Client: The target is a DUF3630 family protein from Bacteroidota: MEISFQQIILPNNCIVNKNVFSTYDPEIEYSEEKSLAYLQEDLLQLEFKNLNLVIDLGWYGESRGNLGAFKIYVIKDFDWENPIKIETSKSQKEITLKLEQILSEIPN

The starting binder is a nanobody: EVQLVESGGGLVQPGRSLTLSCAASGFTVGIWVSGWYRQAPGKQRELVAAIYRGLIYYADSVKGRFTISRDNAKNSIYLQMNSLRPEDTALYYCAALQRPVSGYYWGQGTQVTVSS

Predicted complex (target, then binder):
Amino acid sequence: MEISFQQIILPNNCIVNKNVFSTYDPEIEYSEEKSLAYLQEDLLQLEFKNLNLVIDLGWYGESRGNLGAFKIYVIKDFDWENPIKIETSKSQKEITLKLEQILSEIPN
Amino acid sequence: EVQLVESGGGLVQPGRSLTLSCAASGFTVGIWVSGWYRQAPGKQRELVAAIYRGLIYYADSVKGRFTISRDNAKNSIYLQMNSLRPEDTALYYCAALQRPVSGYYWGQGTQVTVSS
């Protein structure tokens, strides 16, 4: 399957600090080479300065295997010790849906 | 073993500058949430500045005067403090947090005193 950047509709009040989040899903077609290329802790970072809010999506765990998971952290006031929300999934499709739901809840 | 060692504190006159340094070992500063806290006598410890990947944070009281930076080759973070005021007087701590599981690791602190 062809891997591309994951398309995501972003709110107007969003700064994109990094986005290399791809459509690669190790649950559908695992490849060690593709996992090393497309899975990392720093895939997508969105900043909402008017809310002091950061959304951080990454892959946590072993990138070469299927032993990790995607995680989304929602951080208020740079309090990385106490995220206000954490979502986890091994499925790229499911974590994308969870991300889209989080984005739909952010005030404009 | 995670260790954080601060340096660069001292006594300075108002309006002057200092640079604080934090040498880290046992982790990579580019990967962990890293930053500077301060605690003045009788006050609670407050976050001054922090860096995580491409994200940088400053407390409102120091914006425009303080700059955080890192040097991955030296595994160090720095706090450039310009236009120092007496209210910046505090014990300054370097701190780091590994996502997702750790609490904060703390240095022992370096004293900054701003006084005539």

Where does it sit?

Consultant: On a patch of strands and loops, where the target's aromatic Tyr73, Phe78 and Trp80 lie among acidic residues such as Glu41, Asp42 and Glu81. All structures and outcomes here are computed predictions, not measurements. Numbering is sequential along each chain, with no antibody scheme.

Client: Does mutating the binder's tyrosine 104 to phenylalanine strengthen its hold?

Consultant: No, predicted binding weakens. Tyr104 in CDR3 rests against the target's Glu81. Without its hydroxyl the binder has no reliable placement, so that polar group may help here.

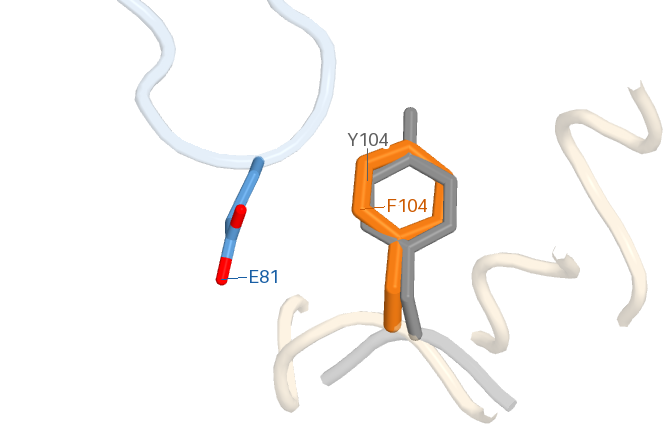
Tyrosine 104 to phenylalanine beside target Glu81, with the old side chain gray, the new orange and the target blue. Only one of the repeated predictions is pictured each time, with dashes for its possible hydrogen bonds; the text goes by what most predictions agree on, which may be fewer bonds.

Client: Would the leucine 55 to tyrosine mutant outcompete the start?

Consultant: No, it is predicted to lose. Leu55 in CDR2 nestles among the target's Gln45, Glu47, Val54, Phe78 and Trp80. The mutant's position is uncertain; perhaps a rigid ring fits badly there.

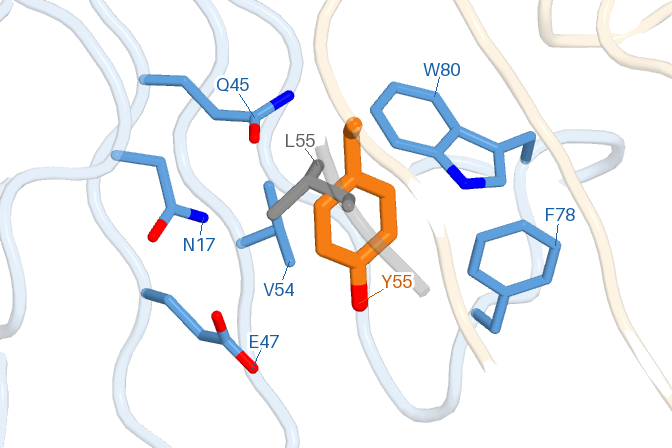
Leucine 55 to tyrosine among target Glu47, Val54, Phe78 and Trp80.

Client: Is tyrosine 52 to histidine, with tyrosine 57 to serine, bad news for binding?

Consultant: Yes, the predictions say so. Both CDR2 tyrosines touch the target's Phe78, and Tyr52 also meets its Trp80. Smaller polar replacements probably cover those rings less well, and no dependable pose emerges.

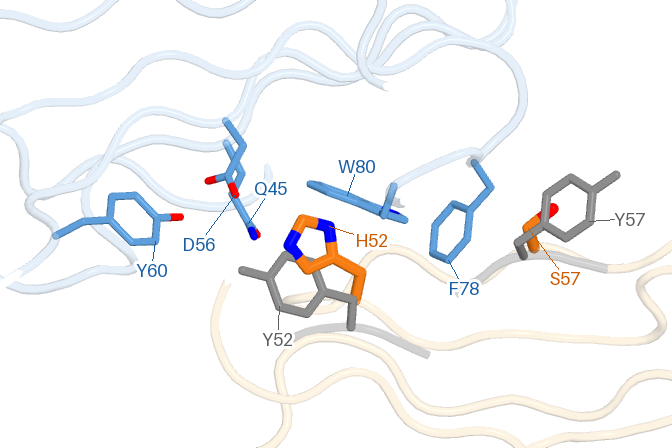
Tyrosine 52 to histidine and tyrosine 57 to serine, overlaid on the earlier pose near target Phe78 and Trp80.

Client: Is binding preserved with proline 100 to glycine?

Consultant: Preserved and improved, by prediction, making this the best design so far. CDR3 gives up proline's contact with the target's Tyr73, but the backbone of binder Gly103 gains a hydrogen bond to target Glu81. Added flexibility may let the loop settle.

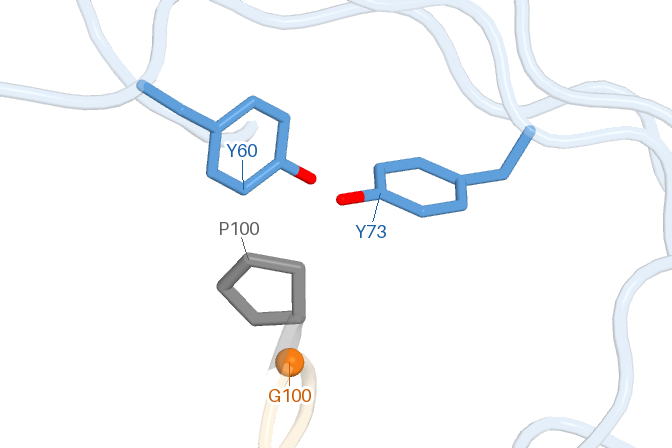
Proline 100 to glycine near target Tyr60 and Tyr73.

Client: With Gly100 kept, does tyrosine 104 to phenylalanine strengthen the hold?

Consultant: No, modelled binding weakens again. Tyrosine still leans on the target's Glu81, and the freer loop apparently cannot compensate for the missing hydroxyl.

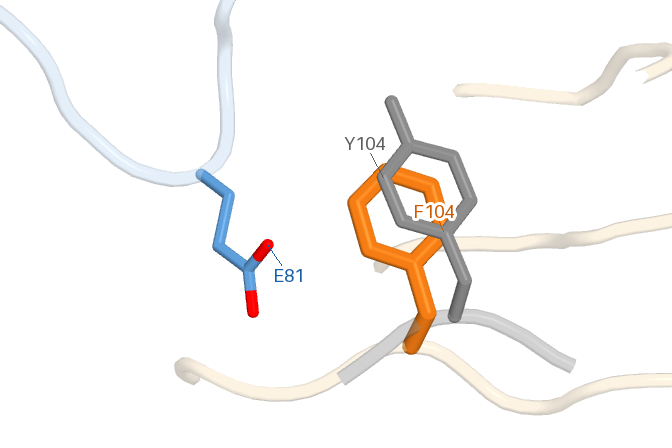
Tyrosine 104 to phenylalanine beside target Glu81.

Client: Would leucine 97 to phenylalanine outcompete the best design so far?

Consultant: No, it is expected to lose badly. Leu97 in CDR3 lies against the target's Trp80 and Glu81. The mutant finds no convincing placement, possibly because the loop as it stands cannot accommodate the ring.

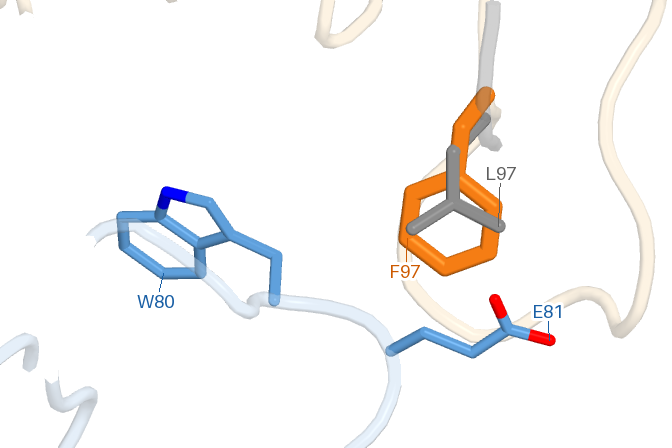
Leucine 97 to phenylalanine beside target Trp80 and Glu81.

Client: Is leucine 55 to methionine bad news?

Consultant: No, it's good news for predicted binding, and it carries forward. Methionine keeps contact with the target's Glu47, Val54, Phe78 and Trp80, dropping Gln45. The contacts alone don't explain the gain, though a flexible, unbranched chain may fit more comfortably.

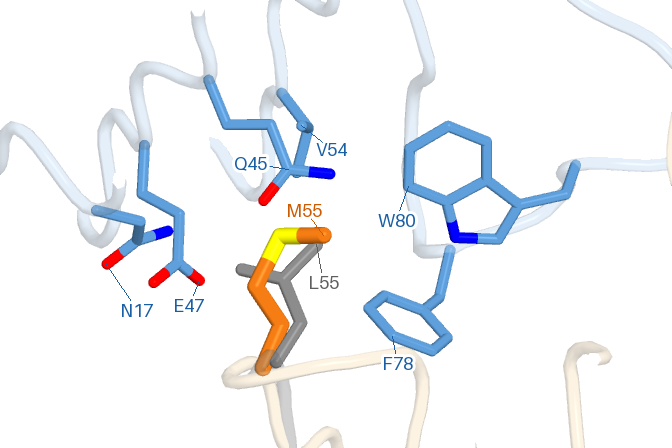
Leucine 55 to methionine among target Gln45, Glu47, Val54 and Phe78.

Client: Is binding preserved with tyrosine 52 to valine plus arginine 99 to asparagine?

Consultant: No, computed binding falls sharply. In the best design so far, CDR3's Arg99 forms a salt bridge with the target's Asp56, hydrogen-bonds to its Tyr60 and lies against its Tyr73 and Trp80. Asparagine lacks that reach and charge, while valine offers target Phe78 and Trp80 less surface. Either could be responsible.

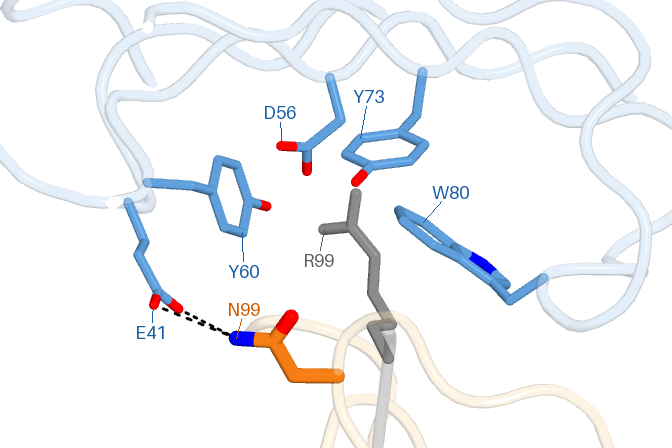
Arginine 99 to asparagine near target Asp56, Tyr60, Tyr73 and Trp80.

Client: Does tyrosine 52 to leucine, with glutamine 98 to aspartate, strengthen the hold?

Consultant: No, predicted binding stays roughly level, so neither is kept. Leu52 retains target Trp80 but loses Phe78, and position 98 in CDR3, previously without steady contact, grazes target Tyr73. The binder shifts: its Arg45 and Arg99 gain salt bridges to target Glu81 and Asp42, its Met55 trades target Trp80 for Asn17, and its Leu97 leaves Glu81. Gains and losses may cancel.

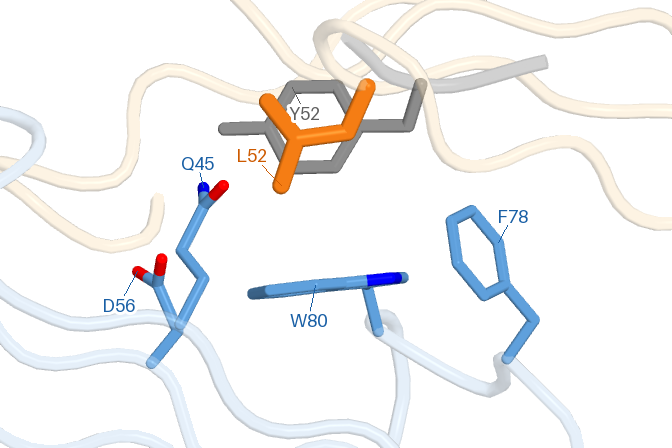
Tyrosine 52 to leucine near target Phe78 and Trp80.

Client: Would a mutant combining tyrosine 57 to phenylalanine, arginine 99 to glycine and tyrosine 104 to arginine win out?

Consultant: No, it is predicted to lose heavily. It removes Arg99's side chain, a hydroxyl near target Asp77 and Phe78, and the ring against target Glu81. Losing the arginine's network is a plausible cause, but isn't isolated.

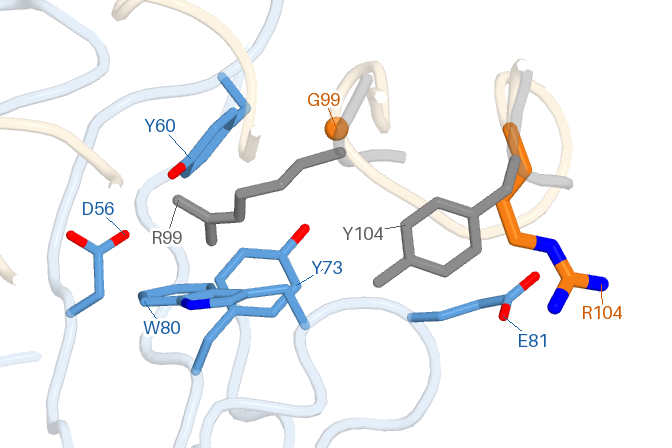
Arginine 99 to glycine and tyrosine 104 to arginine, overlaid on the earlier pose near target Asp56, Trp80 and Glu81.

Client: Is leucine 97 to phenylalanine, with serine 102 to glutamate, bad news?

Consultant: No, it's very good news: predicted binding improves greatly, and both stay. Phe97 keeps target Trp80 and exchanges Glu81 for Tyr73. Ser102 in CDR3 has no stable partner, whereas glutamate forms a salt bridge with the target's Lys71, hydrogen-bonds to its Tyr73 and touches its Ile86. The binder's framework Arg45 also pairs with target Glu81, and its Tyr52 hydrogen-bonds to target Gln45 and Asp56, though its Met55 leaves Trp80. Since Phe97 alone does badly, Glu102 may anchor the loop so the ring fits.

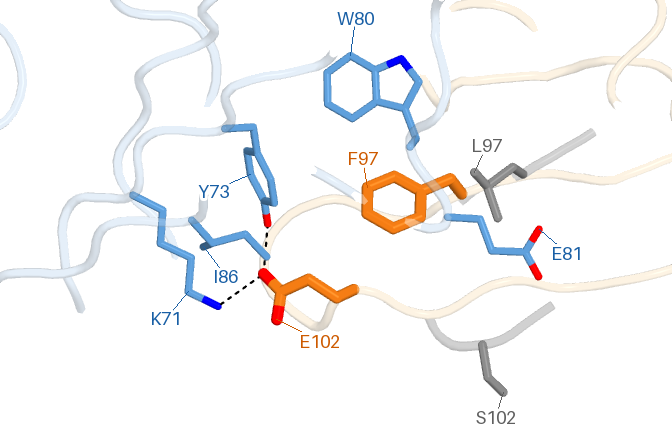
Leucine 97 to phenylalanine and serine 102 to glutamate near target Lys71, Tyr73, Trp80 and Ile86.

Client: Is binding preserved with isoleucine 31 to serine, tyrosine 52 to leucine and tyrosine 104 to phenylalanine?

Consultant: Preserved and improved in the predictions, so all three carry forward. Position 31 in CDR1, previously unengaged, brushes target Glu41. Leu52 keeps target Phe78 and Trp80 without tyrosine's hydrogen bonds, and Phe104 keeps target Trp80 and Glu81. Binder Arg53 gains contact with target Asp42, while binder Val33 leaves Phe78 and Arg99 loses hydrogen bonds to the target's Tyr60 and Glu41 backbone. These contacts don't clearly explain the improvement, and no single mutation can take credit.

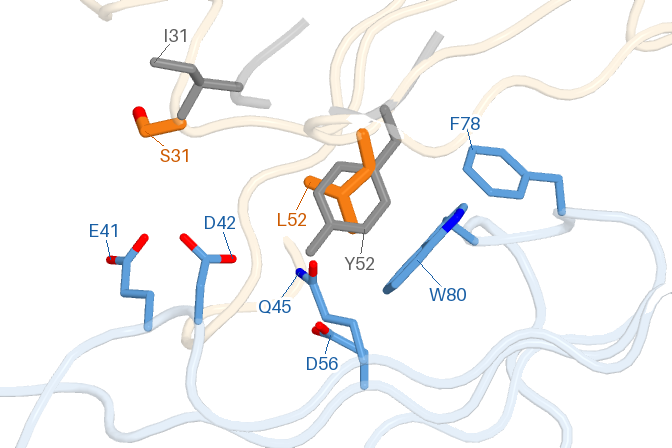
Tyrosine 52 to leucine and isoleucine 31 to serine near target Glu41, Phe78 and Trp80.

Client: Do alanine 50 to aspartate, phenylalanine 97 to tyrosine and phenylalanine 104 to tryptophan together strengthen the hold?

Consultant: No, modelled binding gets much weaker, with no trustworthy pose. Ala50 in CDR2 touches the target's Phe78, where burying a charge could be costly. The enlarged rings might also crowd target Trp80.

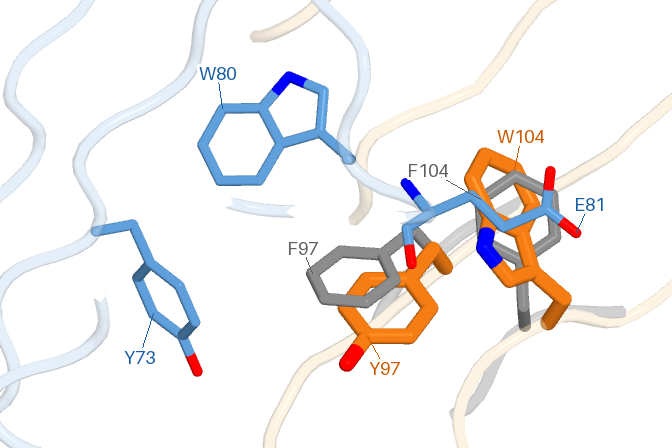
Phenylalanine 97 to tyrosine and phenylalanine 104 to tryptophan, overlaid on the earlier pose near target Tyr73, Trp80 and Glu81.

Client: Would arginine 53 to serine outcompete the best design so far?

Consultant: Plausibly not; the predictions look evenly matched, and arginine stays. This CDR2 position swaps a salt bridge with target Asp42 for a hydrogen bond to target Gln45, apparently a fair trade.

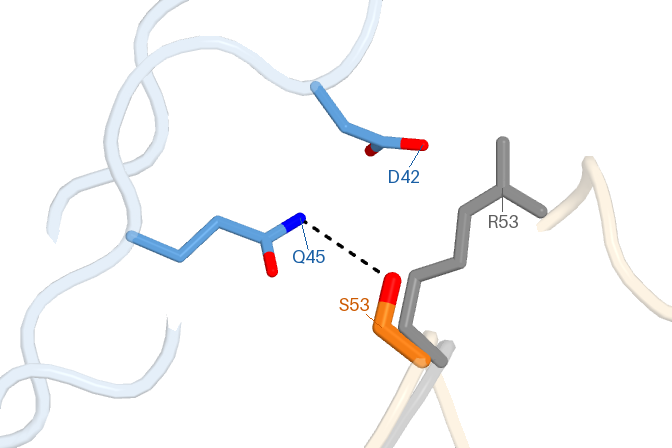
Arginine 53 to serine near target Asp42 and Gln45.

Client: Is it bad news to revert methionine 55 to leucine, phenylalanine 97 to leucine and glycine 100 to proline?

Consultant: Yes, very bad news for predicted binding. Gly100's backbone now hydrogen-bonds to the target's Lys71 and Tyr73, which rigid proline, lacking an amide hydrogen, could disrupt. The leucines may also fit less well than Met55 around target Val54 and Phe78, or Phe97 against target Tyr73 and Trp80.

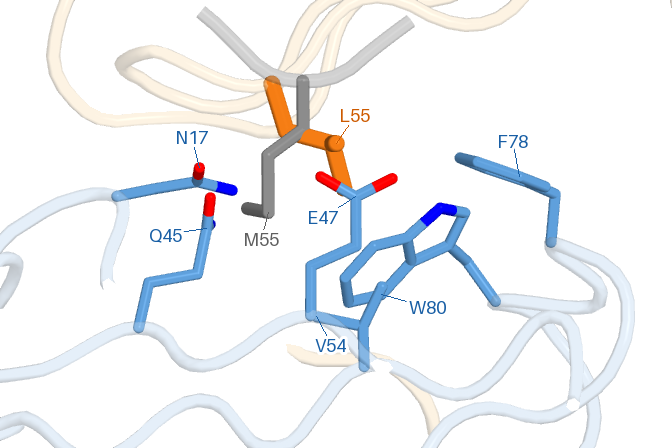
Methionine 55 to leucine among target Asn17, Glu47, Val54 and Phe78.

Client: Is binding preserved with threonine 28 to proline?

Consultant: Yes, it is predicted to be essentially unchanged. Neither residue at this CDR1 position steadily touches the target, and threonine stays.

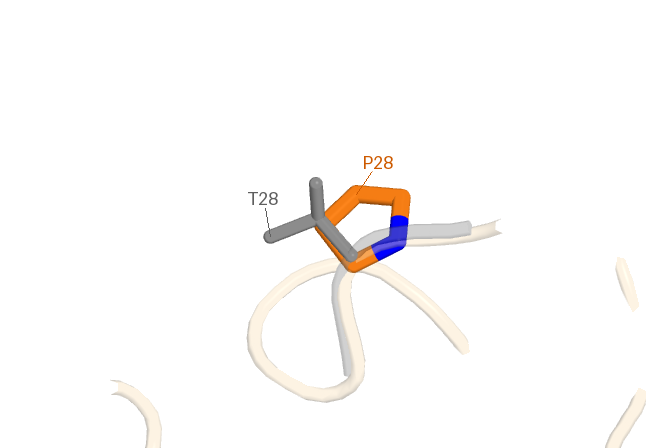
Threonine 28 to proline, with no target residue close enough to draw.

Client: Does glycine 54 to valine strengthen the hold?

Consultant: No, computed binding stays about where it is, so glycine remains. Unlike glycine, valine at this CDR2 position reaches the target's Asn17, but neighbouring Met55 gives up that same contact.

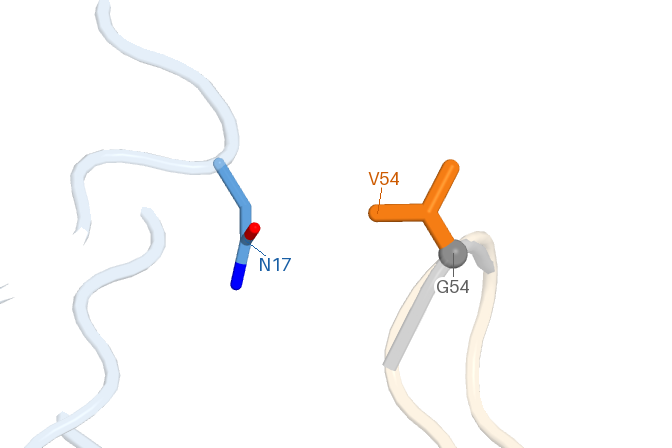
Glycine 54 to valine beside target Asn17.

Client: Which design comes out best?

Consultant: The one carrying Ser31, Leu52, Met55, Phe97, Gly100, Glu102 and Phe104. It has a confidently modelled interface and is predicted to bind far better than the start: EVQLVESGGGLVQPGRSLTLSCAASGFTVGSWVSGWYRQAPGKQRELVAAILRGMIYYADSVKGRFTISRDNAKNSIYLQMNSLRPEDTALYYCAAFQRGVEGFYWGQGTQVTVSS

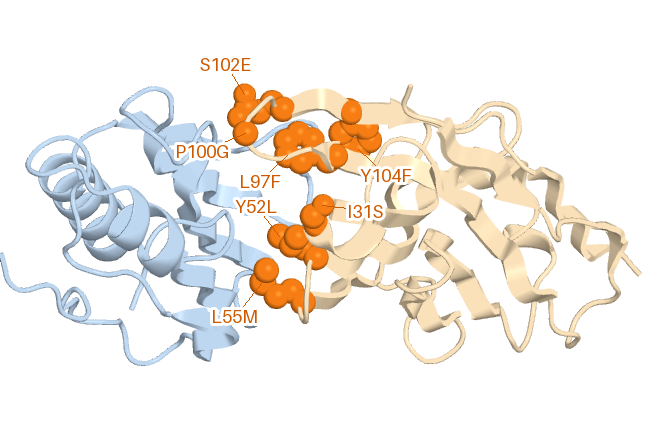
The final complex, target pale blue and binder pale orange, with side chains that differ from the start as orange spheres.

Client: What does this target want from a binder?

Consultant: The predictions favor hydrophobic cover for the target's Tyr73, Phe78 and Trp80, supplied by the binder's small Val33 and Ala50, aliphatic Leu47 and Leu52, flexible Met55, and aromatic Tyr57, Phe97 and Phe104. Around that, they favor matched charges: binder Arg99 against target Glu41, Asp42 and Asp56, binder Arg45 against Glu81, and binder Glu102 against Lys71, with glycine at 100 offering its backbone.

Binder positions 28, 53 and 54 tolerate the mutations tried. The predictions discourage tyrosine at 55 and, from combined mutants only, shortening Arg99, placing a charge at 50 or enlarging the rings at 97 and 104. Context matters too: phenylalanine at 97 or 104 lowers predicted binding when introduced alone, yet each belongs to a favored combination.